The target is an OmpH family outer membrane protein from Prevotellaceae, and the sequence shown may be one domain of it: MKKIFLALMLLAPMAMQAQKIGCVDYDAVAQNLPEFAKAQGDLQALAKQKDNELQEMFTEYQRKAEEYDKTKSTMNATKQQETEQALIELQQKITQARQDAEQELAKEQQDKLTPIQSKVAKAIENVGNNGKYSLIVMKGSMPFISSTLVTDVTSECKTEVLKLK

The starting binder is a nanobody, numbered sequentially along the chain shown: DVQLVESGGGLVQAGGSLGLSCAASGTKYAFNDMGWYRQAPGKQREMVATSDVFGTTNYADSAKGRFTISRDNAKNTVYLQMNSLKPEDTAVYYCNYRAKPLFSSPKDYWGQGTQVTVSS

Every structure and every ranking below is a computed prediction of interface quality, with no experiment behind it.

Evaluated with the mutations Phe54 to Trp in CDR2 and Leu102 to Glu in CDR3, the first candidate is predicted to bind far more weakly than the baseline, here the starting design, which is kept. In the baseline, the binder's Phe54 packs against the target's Phe58, Tyr61, Gln91 and Ile94, while Leu102 sits among Lys50, Asp51, Leu54, Arg98, Ala101, Glu102 and Leu105. The candidate yields no dependable pose, so its new contacts cannot be read. A likely contributor is the negative charge placed near the target's Asp51 and Glu102, although the two mutations are not separated.

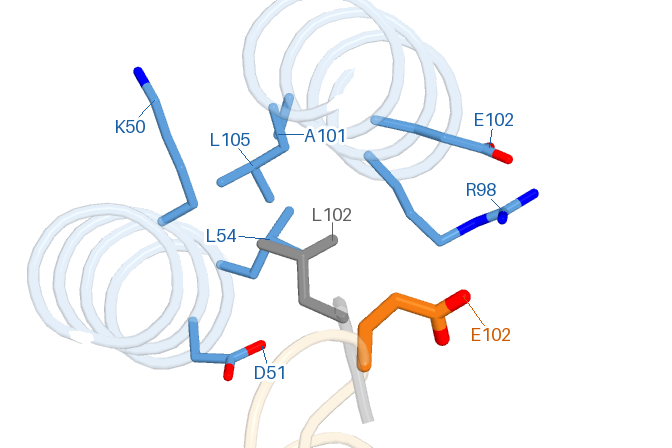
Leu102 to Glu, with the old side chain in gray, the new one in orange and the target's Lys50, Asp51, Leu54, Arg98, Ala101, Glu102 and Leu105 in blue. Throughout, dashed lines are the polar contacts of just the one model drawn; the text follows the consensus of the predictions, so the two can differ.

The model suggests that Ala30 to Ile in CDR1, together with Lys100 to Leu in CDR3, leaves affinity for the target higher than before, and this candidate becomes the baseline. Ala30 touches only the target's Gln55, whereas Ile30 also reaches Leu54 and Phe58. Residue 100 keeps its backbone hydrogen bond to Arg98 through the change of side chain. Leu102 loses its contact with Arg98. The wider nonpolar contact of Ile30 may account for part of the gain, but the share of each mutation is unknown.

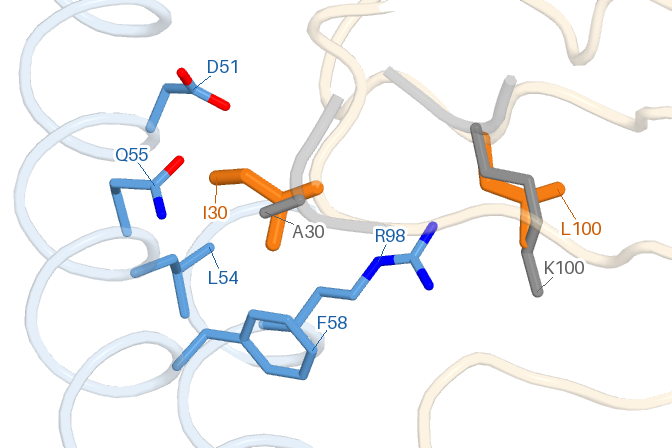
Ala30 to Ile and Lys100 to Leu, with the target's Asp51, Leu54, Gln55, Phe58 and Arg98.

If Ile30 to Tyr, Val53 to Leu and Leu100 to Glu are tested together, the candidate should come out behind the baseline, which therefore stands. In CDR1, Tyr30 retains the target's Gln55 and Phe58 but gives up Leu54. In CDR2, Leu53 packs on Phe58 just as Val53 does, and in CDR3 the backbone of Glu100 still bonds to Arg98. The lost contact with Leu54 is the only visible deficit, and may explain the result only in part.

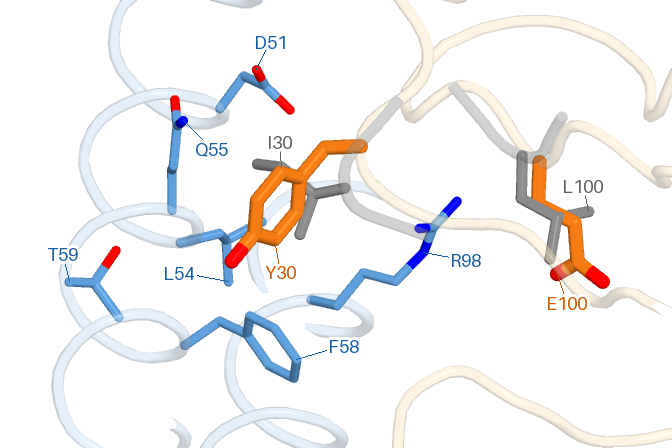
Ile30 to Tyr and Leu100 to Glu, with the target's Asp51, Leu54, Gln55, Phe58, Thr59 and Arg98.

Evaluated with Phe31 to Gly in CDR1 and Leu102 to Phe in CDR3, the next candidate is predicted to bind far more weakly than the baseline, which is retained. Phe31 had packed on the target's Leu54, Ile94 and Arg98, and Leu102 on Lys50, Leu54, Ala101, Glu102 and Leu105. The model finds no reliable placement for the altered binder. Glycine has no side chain with which to replace the contacts of Phe31, which probably contributes; whether the bulkier Phe102 also does harm cannot be told.

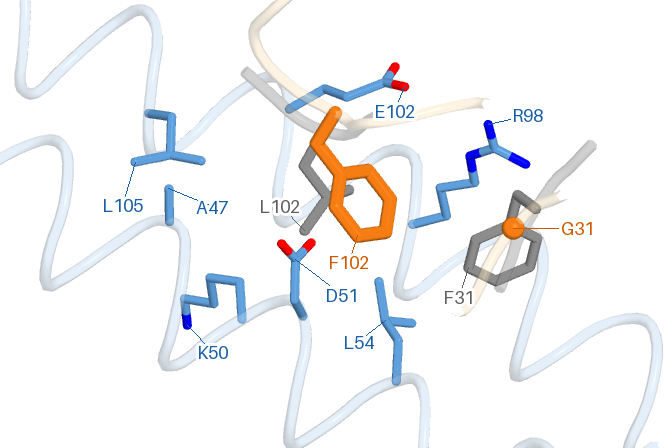
Leu102 to Phe and Phe31 to Gly, with the target's Ala47, Lys50, Asp51, Leu54, Arg98, Glu102 and Leu105.

The model suggests that Phe31 to Val, Phe54 to Arg and Phe103 to Trp, one mutation in each CDR, leave affinity far lower than before, so the baseline is unchanged. Phe31 and Phe54 supply aromatic contacts to the target's Leu54 and Ile94 and to Phe58 and Tyr61 respectively, while Phe103 rests on Leu105 and Gln109. None of the replacements can be placed with confidence. Exchanging the nonpolar Phe54 for a charged arginine is a plausible source of trouble, but the combination does not isolate it.

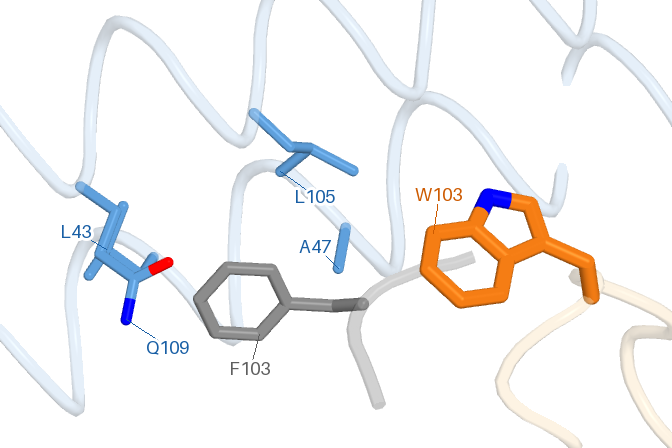
Phe103 to Trp, the variant laid onto the earlier design's pose, with the target's Leu43, Ala47, Leu105 and Gln109.

If Phe103 to Gly in CDR3 is tested alone, it should come out ahead of the baseline, and the candidate is carried forward as the new one. The mutation removes the side chain that packs on the target's Leu105 and Gln109. In exchange, the backbone of Gly103 forms a hydrogen bond to Glu102. As this is a single mutation, the predicted gain belongs to it; the small size of glycine may let the loop's backbone approach the target.

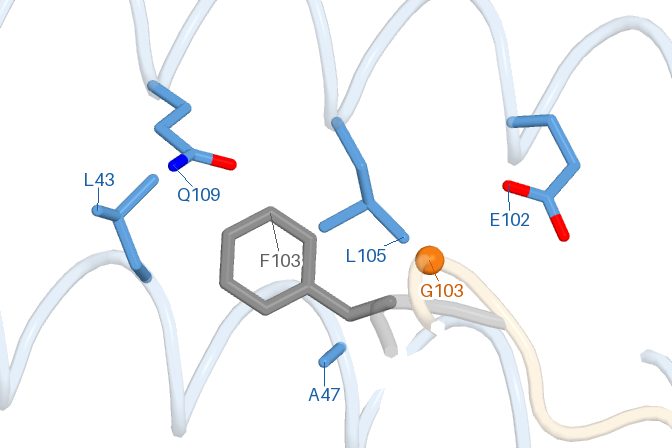
Phe103 to Gly, with the target's Leu43, Ala47, Glu102, Leu105 and Gln109.

Evaluated with Phe54 to Thr in CDR2 and Leu102 to Asn in CDR3, the candidate is predicted to bind far more weakly than the baseline, which stays in place. Phe54 had covered the target's Phe58, Tyr61, Gln91 and Ile94, and Leu102 had packed on Lys50, Asp51, Leu54, Ala101, Glu102 and Leu105. No trustworthy pose emerges for the pair. Both mutations put smaller or more polar side chains where nonpolar ones had packed, which probably weakens the interface, in proportions that remain unknown.

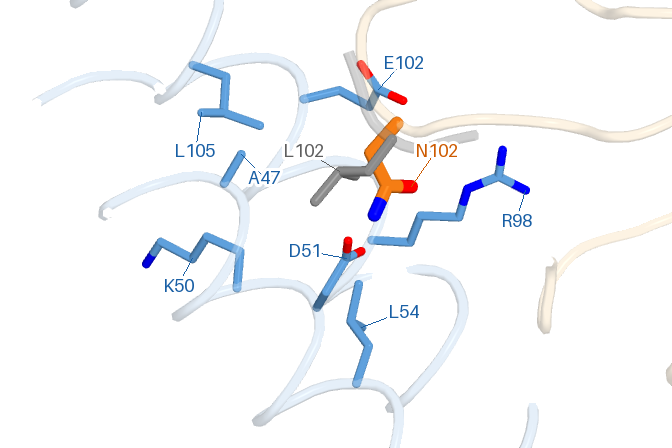
Leu102 to Asn, the variant laid onto the earlier design's pose, with the target's Ala47, Lys50, Asp51, Leu54, Arg98, Glu102 and Leu105.

The model suggests that Ile30 to Ala in CDR1, with Val53 to Arg and Thr56 to Lys in CDR2, leaves affinity far lower than before; the baseline holds. The binder adopts a different pose. Ala30 now meets the target's Phe36 instead of Leu54, Gln55 and Phe58, and Arg53 hydrogen-bonds to Gln109 instead of packing on Phe58. Lys56, where threonine had only grazed Gln91, forms a salt bridge with Glu102. These new polar contacts apparently do not repay the loss of the earlier interface.

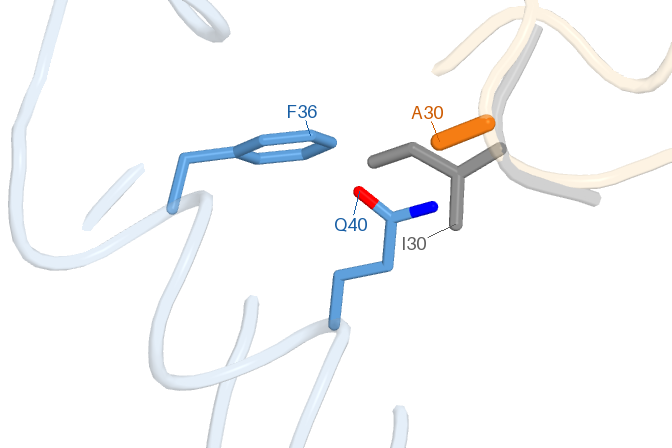
Ile30 to Ala, the old binder laid onto the new pose, with the target's Phe36 and Gln40.

If Phe54 to Ile in CDR2 and Gly103 to Tyr in CDR3 are tested together, the candidate should come out far behind the baseline, which is kept. Phe54 packs on the target's Phe58, Tyr61, Gln91 and Ile94, and the backbone of Gly103 bonds to Glu102. Neither replacement settles into a confident position. Isoleucine is nonpolar but not aromatic, so it may suit Phe58 and Tyr61 less well, while Tyr103 restores bulk where glycine had been favored. Either could be responsible.

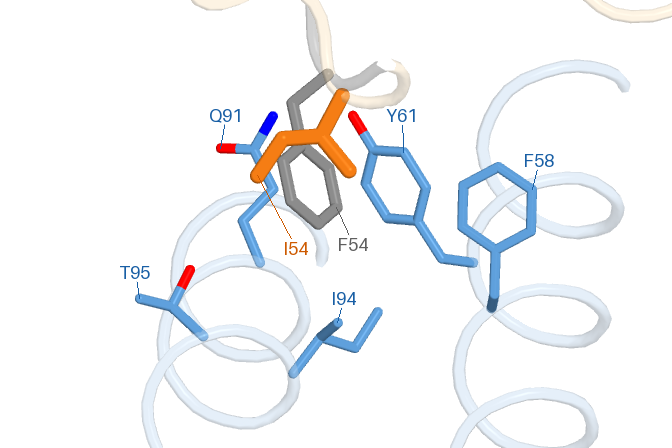
Phe54 to Ile, with the target's Phe58, Tyr61, Gln91, Ile94 and Thr95.

Evaluated with Phe31 to Met in CDR1 and Leu102 to His in CDR3, the candidate is predicted to bind far more weakly than the baseline, which remains. The pose shifts. Met31 keeps the target's Leu54 and Ile94 and gains Phe58, but loses Arg98; His102 retains none of leucine's partners and packs only on Ala47. The backbone bonds from Leu100 to Arg98 and from Gly103 to Glu102 disappear, as does Ile30's contact with Leu54. A new salt bridge from the binder's Asp33 to Arg98 seems insufficient compensation.

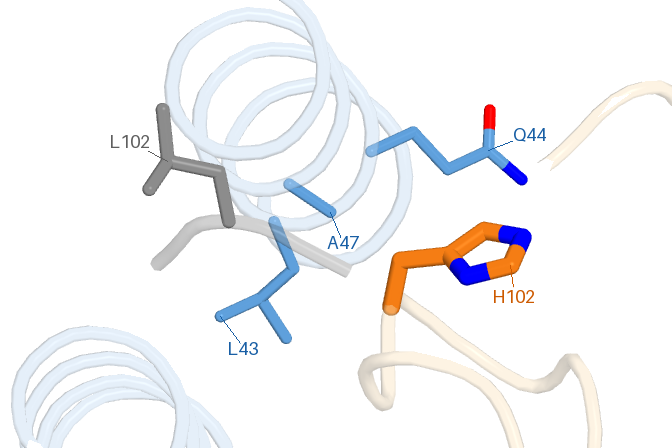
Leu102 to His, the old binder laid onto the new pose, with the target's Leu43, Gln44 and Ala47.

The model suggests that Val53 to Arg in CDR2, made alone, leaves affinity far lower than before, and the baseline is not replaced. Val53 packs on the target's Phe58; with arginine there, the model reaches no confident pose. The penalty can be assigned to this mutation, and probably reflects a large charged group taking the place of a small nonpolar one beside an aromatic ring.

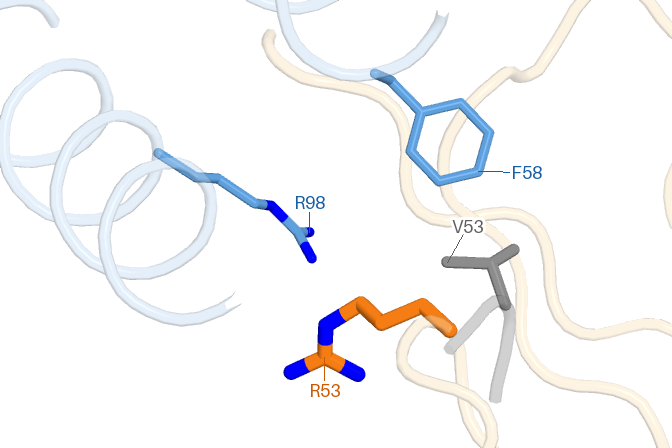
Val53 to Arg, the variant laid onto the earlier design's pose, with the target's Phe58 and Arg98.

If Ile30 to Met and Phe31 to His in CDR1 are tested with Pro101 to Leu in CDR3, the candidate should come out far behind the baseline, which persists. Met30 exchanges the target's Leu54 for Thr59. His31 hydrogen-bonds to Arg98 and packs on it and Phe58, but abandons Leu54 and Ile94. Leu101 gains a backbone bond to Arg98, yet Gly103 loses its own to Glu102. The polar histidine may serve the nonpolar surface less well than phenylalanine, though three mutations are entangled here.

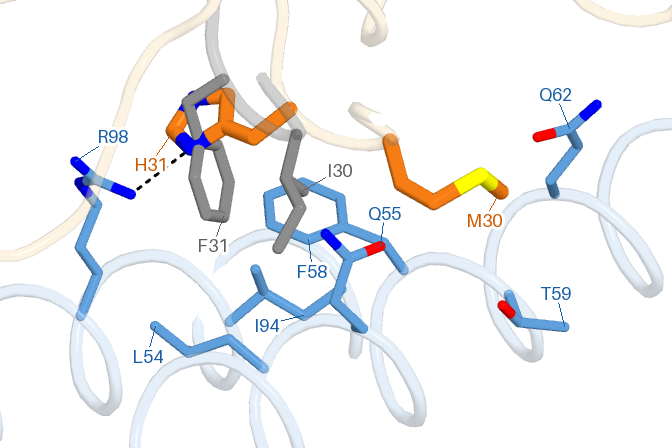
Ile30 to Met and Phe31 to His, with the target's Leu54, Gln55, Phe58, Thr59, Gln62, Ile94 and Arg98.

Evaluated with Thr56 to Ser in CDR2 and Leu102 to Gly in CDR3, the candidate is predicted to bind far more weakly than the baseline, which continues unchanged. Thr56 has only marginal contact with the target's Gln91, whereas Leu102 packs on Lys50, Asp51, Leu54, Ala101, Glu102 and Leu105. The pose is no longer reliable. Deleting the leucine side chain is the more likely cause, given how little Thr56 touches, but this remains an inference.

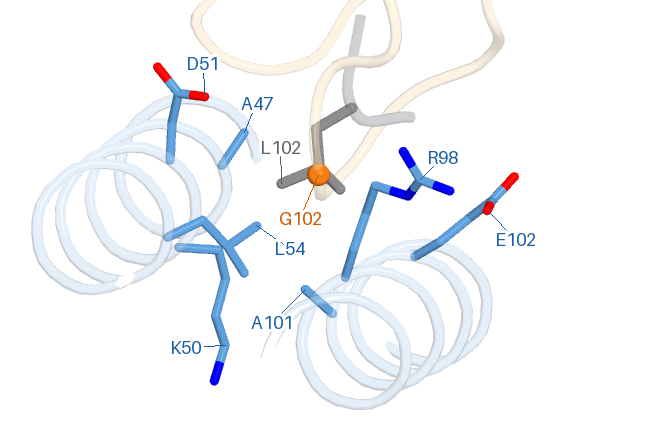
Leu102 to Gly, with the target's Ala47, Lys50, Asp51, Leu54, Arg98, Ala101 and Glu102.

The model suggests that Ile30 to Ala in CDR1, Val53 to Leu in CDR2 and Gly103 to Phe in CDR3 leave affinity far lower than before, so the baseline stays. Ala30 keeps the target's Gln55 but not Leu54 or Phe58, while Leu53 still packs on Phe58. Phe103 packs on Ala47 and Leu105 at the expense of the glycine's backbone bond to Glu102, and Leu102 gains Arg98. The lost contacts at positions 30 and 103 may both matter.

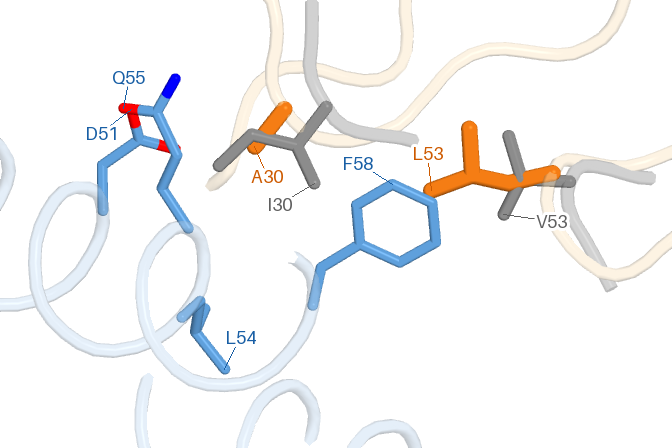
Ile30 to Ala and Val53 to Leu, with the target's Asp51, Leu54, Gln55 and Phe58.

If Ile30 to Ser in CDR1 and Leu100 to Trp in CDR3 are tested together, the candidate should come out behind the baseline, which is retained. Ser30 makes only slight contact with the target's Asp51, Gln55 and Phe58, and none with Leu54. Trp100 preserves the backbone bond to Arg98, and Leu102 gains contact with that residue. The small, polar serine probably offers too little nonpolar contact, although an effect of Trp100 cannot be excluded.

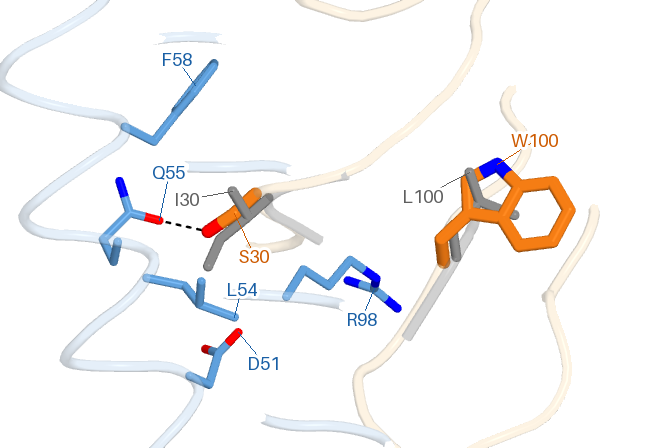
Ile30 to Ser and Leu100 to Trp, with the target's Asp51, Leu54, Gln55, Phe58 and Arg98.

Evaluated with Lys28 to Leu and Ile30 to Ala in CDR1 and Leu100 to Tyr in CDR3, the candidate is predicted to bind more strongly than the baseline, and replaces it. Lys28 had no steady contact; the backbone of Leu28 bonds to the target's Gln55. Ala30 still packs on Leu54, Gln55 and Phe58, and its backbone adds a bond to Asp51. Tyr100 keeps the backbone bond to Arg98, Phe31 gains Phe58 and Leu102 gains Arg98. One blemish is the binder's Asp72 lying near Glu66, a like charge. The added backbone bonds may underlie the gain, which belongs to the three mutations jointly.

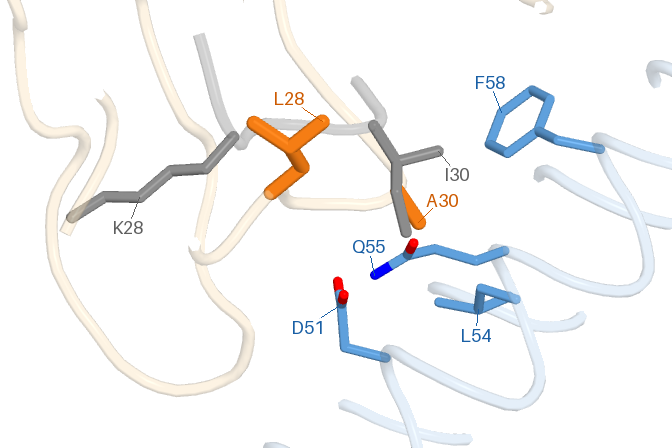
Ile30 to Ala and Lys28 to Leu, with the target's Asp51, Leu54, Gln55 and Phe58.

The model suggests that Tyr29 to Arg in CDR1, Val53 to Leu in CDR2 and Tyr100 to Phe in CDR3 leave affinity far lower than before, and the baseline stands. Arg29 loses tyrosine's slight contact with the target's Asp51 and Gln55, whereas Leu53 holds Phe58. The backbone bonds of Leu28, Ala30 and residue 100 all vanish, and Ala30 leaves Phe58. A new contact from Asn73 to Phe58 does not appear to offset these losses, whose origin among the three mutations is unresolved.

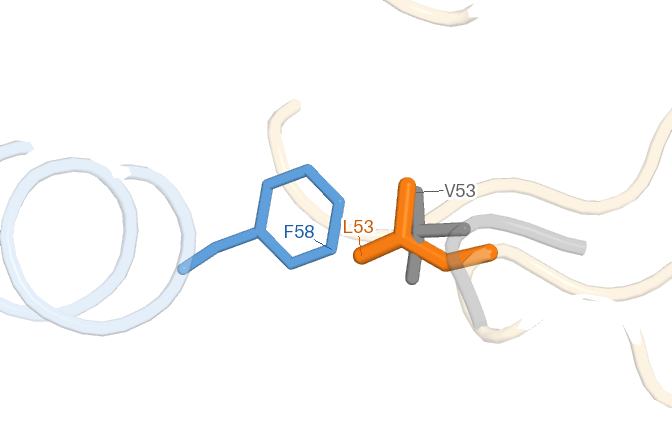
Val53 to Leu, with the target's Phe58.

If Val53 to Arg in CDR2 is tested alone on this baseline, it should come out far behind, and the baseline is kept. The binder moves to a different pose, in which Arg53 hydrogen-bonds to the target's Gln109 and no longer packs on Phe58. As in the earlier baseline, the charged side chain is probably a poor substitute for a nonpolar one here.

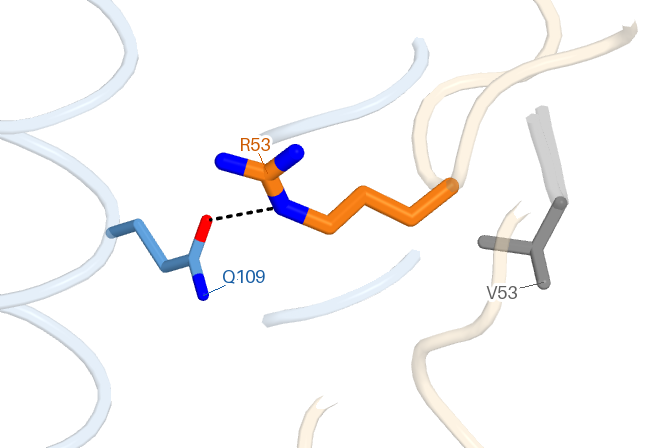
Val53 to Arg, the old binder laid onto the new pose, with the target's Gln109.

The best design overall is thus the candidate with Leu28, Ala30 and Tyr100, built on the earlier Gly103. Because position 30 has returned to alanine, it differs from the starting nanobody only by Lys28 to Leu, Lys100 to Tyr and Phe103 to Gly. It is predicted to be far better than the start, with moderate confidence in its interface: DVQLVESGGGLVQAGGSLGLSCAASGTLYAFNDMGWYRQAPGKQREMVATSDVFGTTNYADSAKGRFTISRDNAKNTVYLQMNSLKPEDTAVYYCNYRAYPLGSSPKDYWGQGTQVTVSS

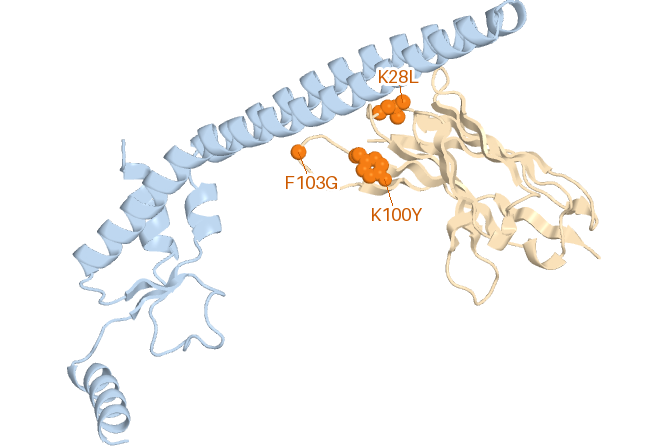
The whole final complex, with the target in pale blue, the binder in pale orange and the side chains that differ from the start as orange spheres.

Taken together, the predictions favor a binder that lays nonpolar side chains along this helical surface and secures its loops through backbone hydrogen bonds. Leu102 is best left as leucine, and Phe31 and Phe54 as phenylalanine: every candidate altering them falls far behind, though always with other mutations present. At position 53 a nonpolar residue facing the target's Phe58 is favored. Arginine is the clearest thing to avoid, since it fails alone on two baselines; leucine keeps the contact but is never tested alone. Position 103 favors glycine, whose backbone reaches Glu102, and the aromatic residues tried there fare badly in company. At position 30, contact with Leu54, Gln55 and Phe58 together seems to matter more than size, as both isoleucine and alanine appear in improved designs. Leu28 and Tyr100 are favored only as part of a joint change, and the backbone bond from residue 100 to Arg98 is worth preserving, though it does not by itself secure a better design.